Designing a minibinder against a Cellulomonas iron chaperone

Target sequence: MTDDVEAYFASAPEPHRTTLLAMRATLAELLPEAVETISYGLPTFTVGGKGVAGIGFAARHCQYLPMSGAVTTTLADQLTGYSTSKGAVRVPVDAPLPRELLAALVEARLTEIAAKRG

Starting binder sequence: SREKFRKKLEEYKKLFDKYIRAKRSGGSVSEEHLKKLFRLIVSLIKEAKKKRAQGDDDDDDDDDDYAELMIMFENLAAYAEEDDELEKLLRSL

Predicted complex (target, then binder):
Amino acid sequence: MTDDVEAYFASAPEPHRTTLLAMRATLAELLPEAVETISYGLPTFTVGGKGVAGIGFAARHCQYLPMSGAVTTTLADQLTGYSTSKGAVRVPVDAPLPRELLAALVEARLTEIAAKRG
Amino acid sequence: SREKFRKKLEEYKKLFDKYIRAKRSGGSVSEEHLKKLFRLIVSLIKEAKKKRAQGDDDDDDDDDDYAELMIMFENLAAYAEEDDELEKLLRSL
């Protein structure tokens, strides 16, 4: 599992790889208990079997996936200036999401997970 | 119907996992396998949009299904960078 995650990042071209690794480092700090695995074809931080955050690349952008169809709507004001869908935030190939925004995205998803556990 | 939707989603996950394992080992899946993946995700998105357009569904389960579907769609789109069909579906949401 860890080998698959490392292989994913190694396969990324520059500048994507540097950008992804910056976000990976920040997410690891925000989610110290998370396990990294490949889910849905890209590196995902999981907590208690639930996906919290995913990151990946495409030819002309990187991605952050909140593992939620609601988080990008909930945080719309903080995502002004980014191209978003219900399931992803497009990230410039050379500009990782800032720590404050990553923290907000992660917190929103963790709150969502906690609410569903009831 | 919801159980049927969830079963189709689980089938998609199985096919996608096989695709990923093949790609990680330096292999590939058949063109037929890739087409089945795309047809399944497209069918699931159309079904979810249709249910939302009907306006008869306020329960949380449909929102959860749609959310997971959108995440899986975005993940597939990243792997299939040159697939305009998936991009067109995303833009139509």

The site on the target spans strand residues Leu42, Lys50, Gln63, Leu65 and Arg90, helix residues around Tyr8, and loops bearing Tyr40, Ala58 to His61, Met67 to Ala70, Ser85 to Ala88, and Lys116. All structures and binding outcomes here are computed estimates, and none has been measured.

Every edit is in the 93-residue binder, and each mutant is compared with the template, meaning the best design so far. The first template is the starting binder, which has no reliably predicted position on the target.

1. Problem: True or false: p.Phe16Tyr+p.Asn75Asp+p.Tyr79Met is predicted to outperform the template. Solution: False, it is expected to underperform. The edits add a hydroxyl in helix 1, and add a negative charge and remove an aromatic ring in helix 3. Neither design docks reliably, so contacts cannot explain the drop. The template stays.

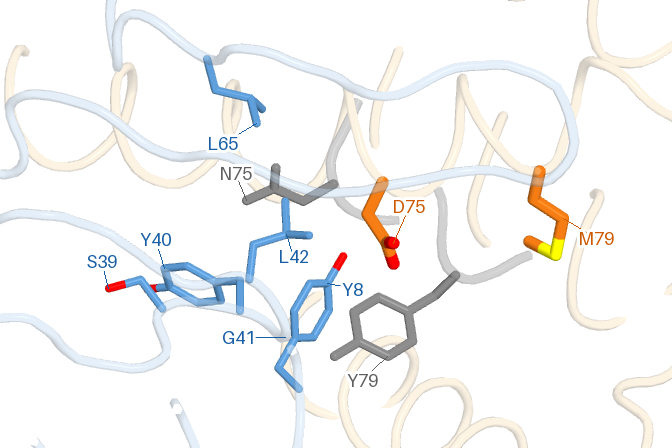
The p.Asn75Asp and p.Tyr79Met edits with target Tyr8, Tyr40 and Leu42; close-ups show old side chains in gray, new ones in orange and target residues in blue. Dashes in these pictures mark polar contacts in a single prediction; the discussion ignores those that don't recur across predictions.

2. Problem: Does p.Met70Phe+p.Glu74Lys+p.Ala78Pro bind less or more avidly in the prediction? Solution: Less avidly, and it is set aside. Helix 3 receives a bulky ring, a reversed charge and a proline, which tends to disrupt helices. Any could be responsible, but the placement remains too uncertain to tell.

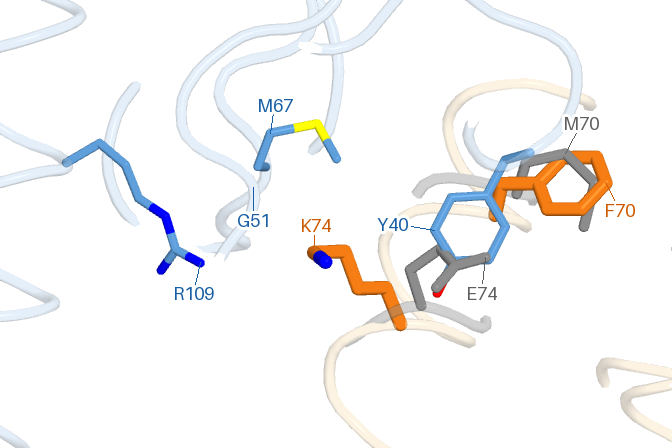
The p.Glu74Lys and p.Met70Phe edits with target Tyr40 and Met67, the old binder laid onto the new pose.

3. Problem: Does p.Ala78Arg reduce the binder's predicted hold on the target? Solution: Yes, the hold is reduced, so the template stands. A long, charged side chain replaces a methyl group in helix 3. This position may have little room, though there are no trustworthy contacts to confirm it.

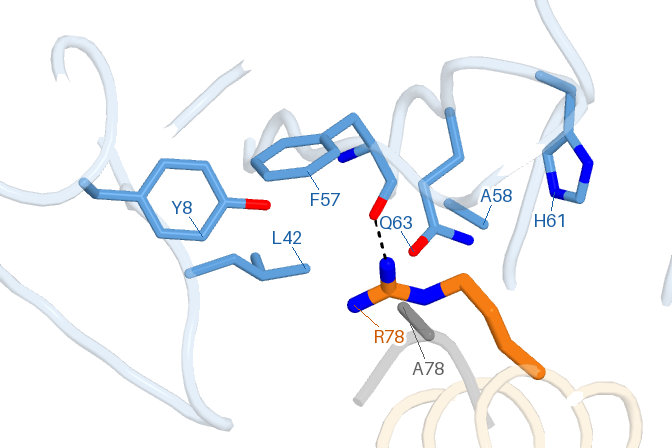
The p.Ala78Arg edit with target Ala58, His61 and Gln63.

4. Problem: In which direction does p.Met72Tyr+p.Asn75Gln+p.Glu81Ala push predicted binding? Solution: Downward, and the mutant is dropped. Helix 3 gains a ring and a longer amide while losing a carboxylate. The binder still finds no dependable placement, leaving the cause open.

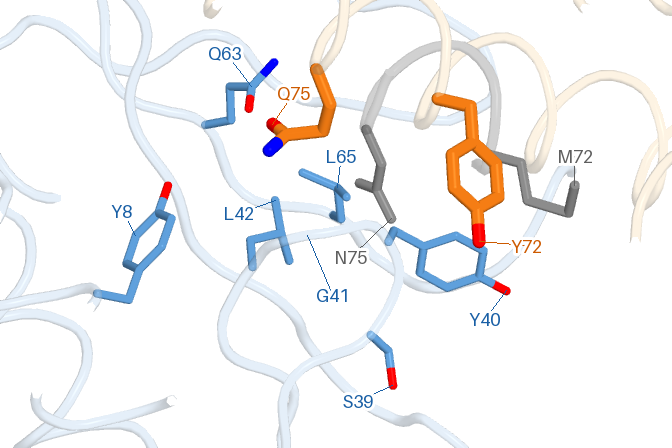
The p.Asn75Gln and p.Met72Tyr edits with target Tyr40, Leu42 and Leu65.

5. Problem: Rate p.Met70Leu as positive, negative or null for predicted affinity. Solution: Strongly positive, most likely. The binder now docks convincingly, with Leu70 of helix 3 resting against target Lys86 and Gly87. Leucine is branched, less flexible than methionine and comfortable in helices, so it may present a better-defined surface to this loop. This mutant becomes the template.

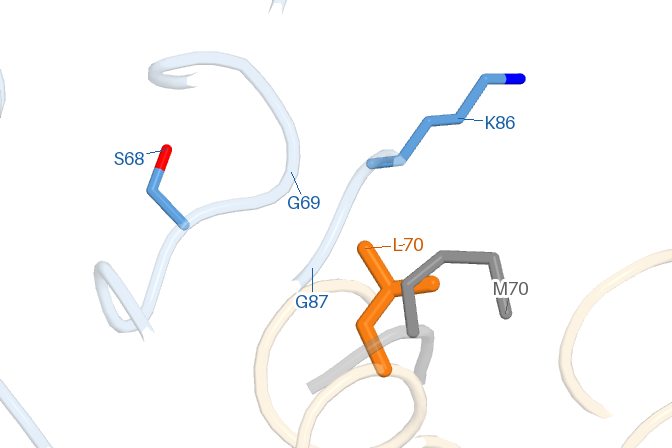
The p.Met70Leu edit with target Ser68, Gly69, Lys86 and Gly87.

6. Problem: Should I prioritize p.Phe16Ser+p.Glu81Asp when choosing binders to make? Solution: No, predicted binding falls steeply, and the template stays. In helix 1, serine loses the contact that Phe16 makes with target Tyr40. In helix 3, the shorter Asp81 still hydrogen-bonds to target Arg60 and His61, but gives up packing on Arg60 and a bond to the Ala59 backbone, and its salt bridge moves from Arg60 to Arg90. Binder Tyr66, Ala67 and Leu70 also lose contacts, while Arg24 and Asn75 gain some. Either edit could drive the loss.

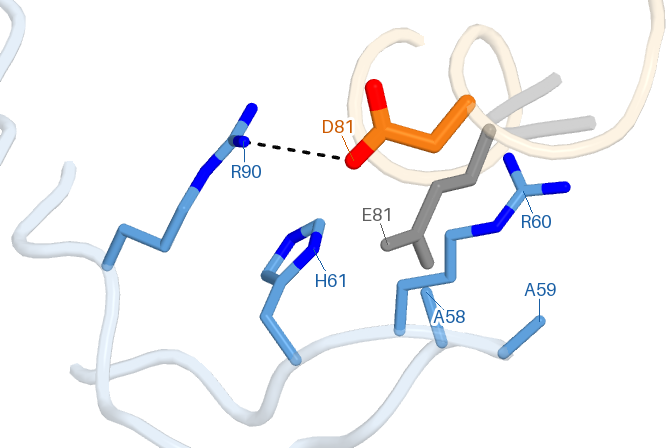
The p.Glu81Asp edit with target Ala59, Arg60, His61 and Arg90.

7. Problem: True or false: p.Glu74Ile+p.Arg91Leu is expected to outperform the template. Solution: False, it is predicted to do far worse and is discarded. The template's Glu74, in helix 3, hydrogen-bonds to target Ser85 and lies against Leu65, Gly87 and Ala88, whereas the mutant has no reliable placement. Removing binder Arg91 in helix 4 should ease repulsion from target Arg90, so suspicion falls on isoleucine, whose side chain cannot hydrogen-bond. The edits are not tested separately, however.

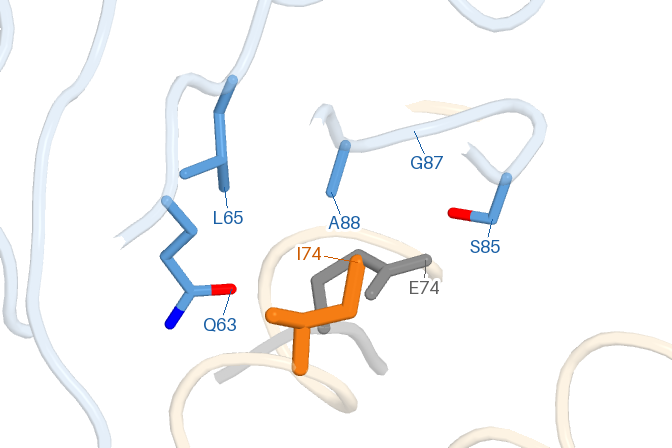
The p.Glu74Ile edit with target Leu65, Ser85, Gly87 and Ala88.

8. Problem: Is p.Glu82Asp predicted to bind less or more avidly? Solution: Less avidly, so Glu82 is kept. This helix 3 residue only grazes target Ala59 and Arg60, and aspartate reaches just Ala59. Elsewhere, binder Glu68 loses its hydrogen bond to target Tyr40, and binder Leu70 and Glu74 lose some packing. A small shift of the helix may matter more than the local contact.

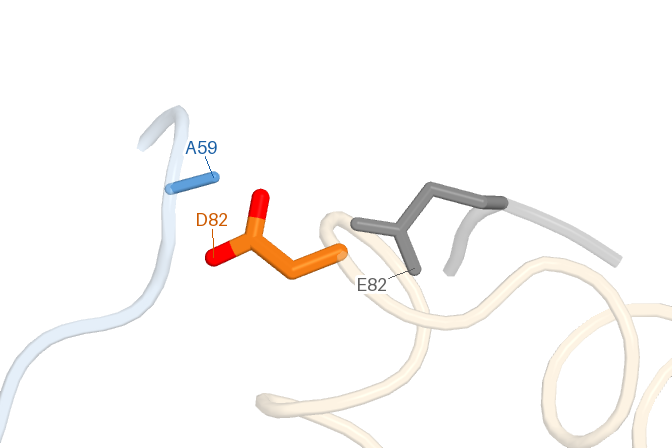
The p.Glu82Asp edit with target Ala59, the old binder laid onto the new pose.

9. Problem: Does p.Ile41Ala+p.Ile71Thr weaken the modelled hold? Solution: No, the hold becomes firmer, and both edits enter the template. Binder position 41, in helix 2, makes no lasting target contact before or after. Thr71 in helix 3 meets target Tyr40, Leu65 and Met67 just as isoleucine does, and binder Arg24 gains contact with target Tyr8. Smaller side chains may let the helices settle better, but neither edit can be credited alone.

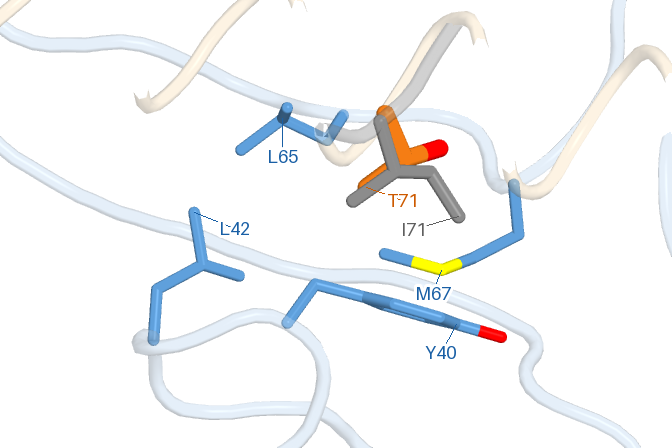
The p.Ile71Thr edit with target Tyr40, Leu65 and Met67.

10. Problem: Which way does p.Glu10Lys+p.Asn75Val+p.Ala78Gly move computed binding? Solution: Upward, and all three are carried forward. Binder position 10, in helix 1, stays out of contact. Val75 gives up asparagine's hydrogen bond to the target Tyr40 backbone but keeps the contact with Leu42, a natural partner for a nonpolar side chain. Gly78 trades packing on target Ala58 for light touches with Ala58, His61 and Gln63. Binder Glu81 gains packing and a backbone hydrogen bond at target Arg60, although binder Leu70 and Glu74 lose some packing. Glycine may let this end of helix 3 sit closer, but the gain belongs to the set.

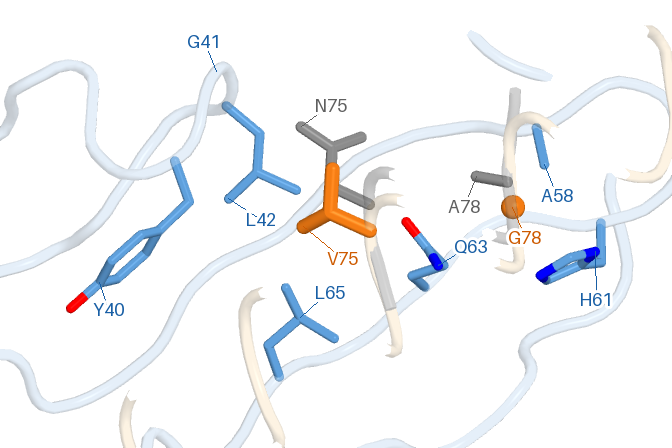
The p.Asn75Val and p.Ala78Gly edits with target Tyr40, Leu42, Ala58, His61 and Gln63.

11. Problem: Is p.Asp60Ser+p.Glu74Gln positive, negative or null for predicted affinity? Solution: Negative, most likely, and it is not adopted. Binder Asp60, in helix 3, rests against target Lys116, which serine only brushes. Gln74 preserves glutamate's hydrogen bonds to target Gln63 and Ser85 and its packing on Gly87 and Ala88. Each edit removes a negative charge facing a site rich in lysine and arginine, so weaker attraction is a plausible cause.

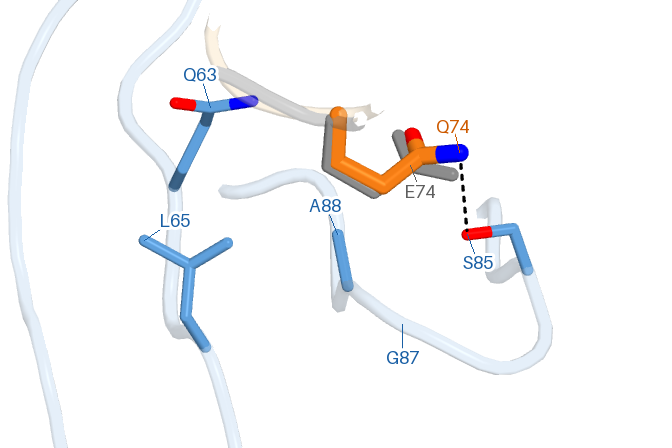
The p.Glu74Gln edit with target Gln63, Ser85, Gly87 and Ala88.

12. Problem: Does p.Arg24Glu+p.Glu74Asp+p.Val75Phe deserve priority? Solution: No, predicted binding drops sharply, and the template remains. The mutant no longer docks reliably. The edits reverse the charge of binder Arg24, which touches target Tyr8 and bonds to Ser11, shorten the side chain reaching target Ser85, and put a large ring where valine meets target Leu42. Any of these could unseat the binder.

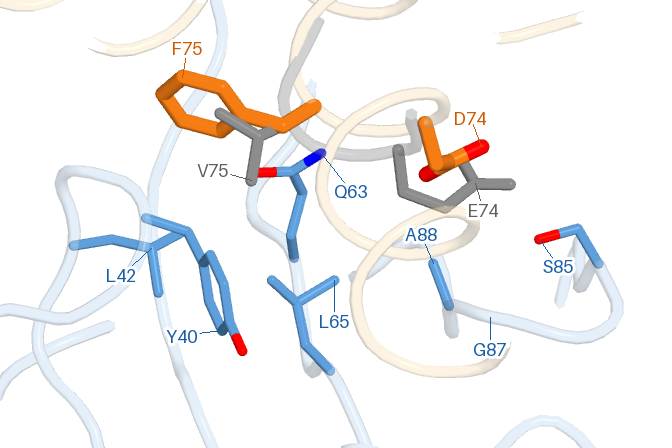
The p.Glu74Asp and p.Val75Phe edits with target Leu42, Gln63 and Ser85, the mutant laid onto the earlier design's pose.

13. Problem: True or false: p.Asp17Asn is predicted to outperform the template. Solution: False, the two roughly tie, and the template stays. Neither side chain at this helix 1 position keeps contact with the target, which may explain why its charge matters little. Binder Glu81 loses a backbone hydrogen bond to target Arg60 without evident cost.

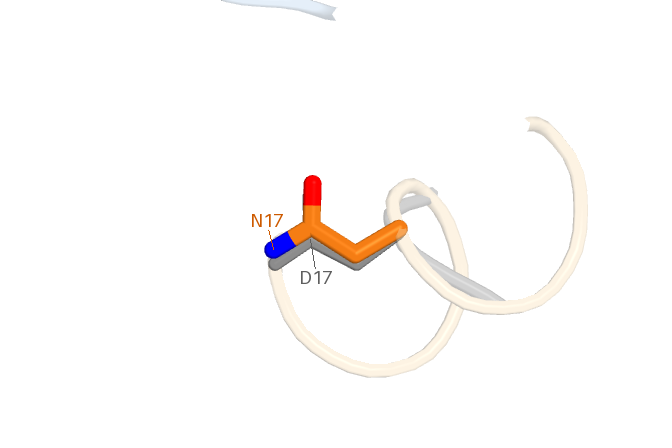
The p.Asp17Asn edit, with no target residue near enough to draw.

14. Problem: Is p.Lys88Arg expected to bind less or more avidly? Solution: About equally avidly, so lysine stays. The edit preserves a positive charge in helix 4, and neither residue engages the target steadily.

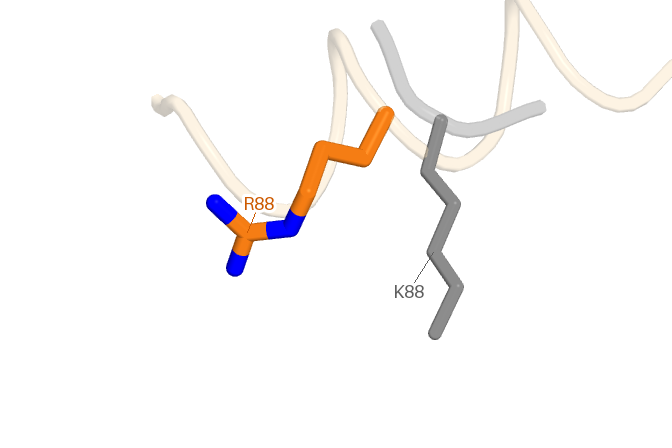
The p.Lys88Arg edit, with no target residue within drawing range.

15. Problem: Does p.Glu82Asp+p.Lys88Arg loosen the predicted hold? Solution: No, it is essentially unaffected, and neither edit is kept. Binder Asp82 rests on target Ala59 as glutamate does, and binder Arg88 stays clear of the target. The same aspartate is unfavorable in mutant 8, so its effect seems to depend on the surrounding design.

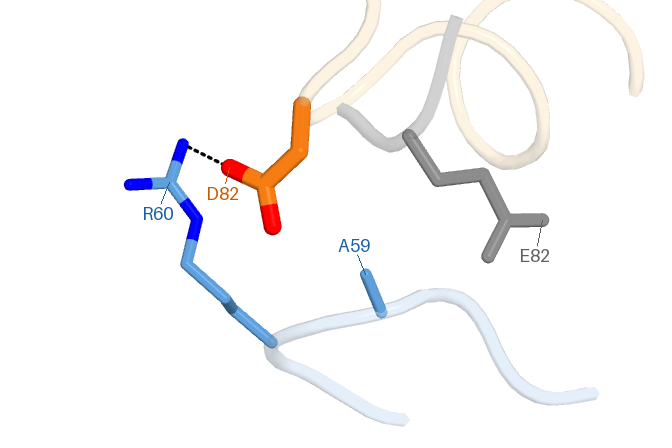
The p.Glu82Asp edit with target Ala59 and Arg60.

16. Problem: In which direction does p.Lys4Arg+p.Asp84Pro push predicted binding? Solution: Hardly anywhere, and the template is unchanged. These positions, in helices 1 and 4, have no lasting target contacts, though binder Glu81 again loses a backbone bond to target Arg60. Proline may be tolerated because it falls near the start of a helix.

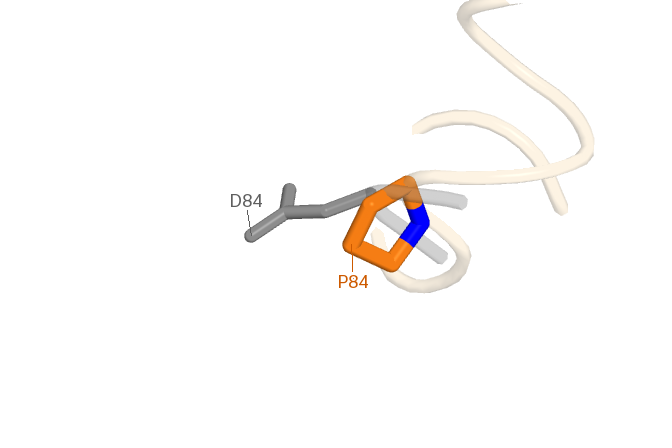
The p.Asp84Pro edit, with no target residue close enough to show.

17. Problem: Rate p.Arg2Leu+p.Arg24Lys+p.Thr71Ile for predicted affinity. Solution: Negative, most likely, so it is set aside. Binder position 2 stays out of contact. Lys24 keeps the charge but exchanges arginine's contacts with target Tyr8 and Ser11 for one with Gly41. Ile71 meets the same target Tyr40, Leu65 and Met67 as threonine, while binder Val75 loses target Leu42. Either the lost arginine or the added bulk at 71 could account for this.

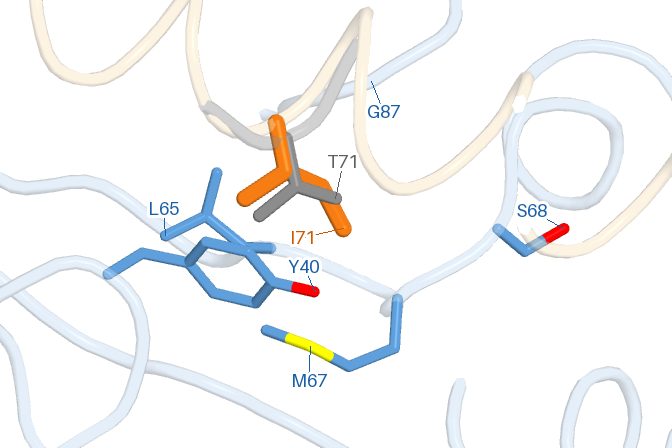
The p.Thr71Ile edit with target Tyr40, Leu65 and Met67.

18. Problem: Should p.Arg24His be prioritized? Solution: No, predicted binding falls, and arginine stays. Like lysine, histidine touches target Gly41 and loses both the Tyr8 packing and the Ser11 hydrogen bond. This lone edit suggests that helix 1 benefits from arginine's reach and its flat, hydrogen-bonding tip.

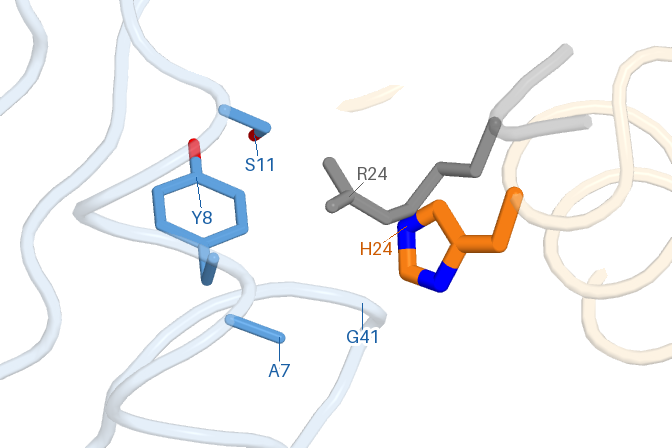
The p.Arg24His edit with target Tyr8, Ser11 and Gly41.

The best design overall is mutant 10, carrying p.Glu10Lys+p.Ile41Ala+p.Met70Leu+p.Ile71Thr+p.Asn75Val+p.Ala78Gly. It has a confidently modelled interface and is predicted to bind far better than the starting binder.

Final binder sequence: SREKFRKKLKEYKKLFDKYIRAKRSGGSVSEEHLKKLFRLAVSLIKEAKKKRAQGDDDDDDDDDDYAELLTMFEVLAGYAEEDDELEKLLRSL

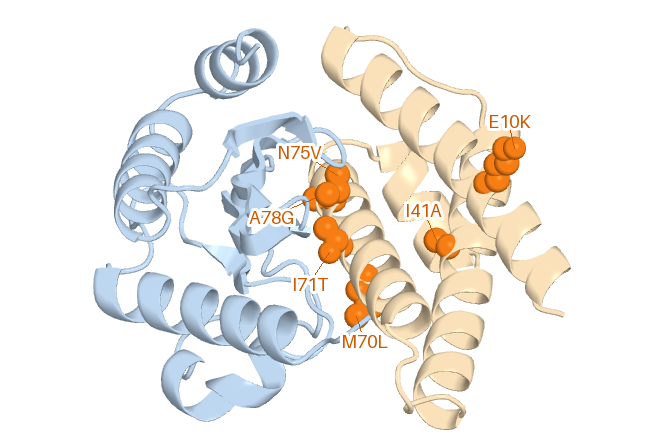
The whole final complex, with the target in pale blue, the binder in pale orange and side chains that differ from the start as orange spheres.

What does this target want from a binder? The predictions favor an interface carried by helix 3, with compact side chains in its middle. Leu70, against target Lys86, has the clearest individual support. Thr71 against target Tyr40, Leu65 and Met67, Val75 against target Leu42, and Gly78 are favored as parts of combined edits.

Around these, the predictions favor acidic residues. Binder Glu74 bonds to target Gln63 and Ser85, and binder Glu81 engages target Arg60, His61 and Arg90. Binder Asp60 meets target Lys116, and binder Asp64, though never varied, forms salt bridges with target Lys50 and Lys116. Helix 1 supplies Arg24 for target Tyr8 and Ser11, and the ring of Phe16 for target Tyr40, which binder Glu68 and Met72 also contact.

The predictions argue against replacing binder Arg24 and, with less certainty, against changing Phe16, shortening or neutralizing Glu74 or Glu81, or placing bulky residues at 75 or 78. The edits tried at binder positions 4, 17, 84 and 88, which lack steady target contacts, make little predicted difference.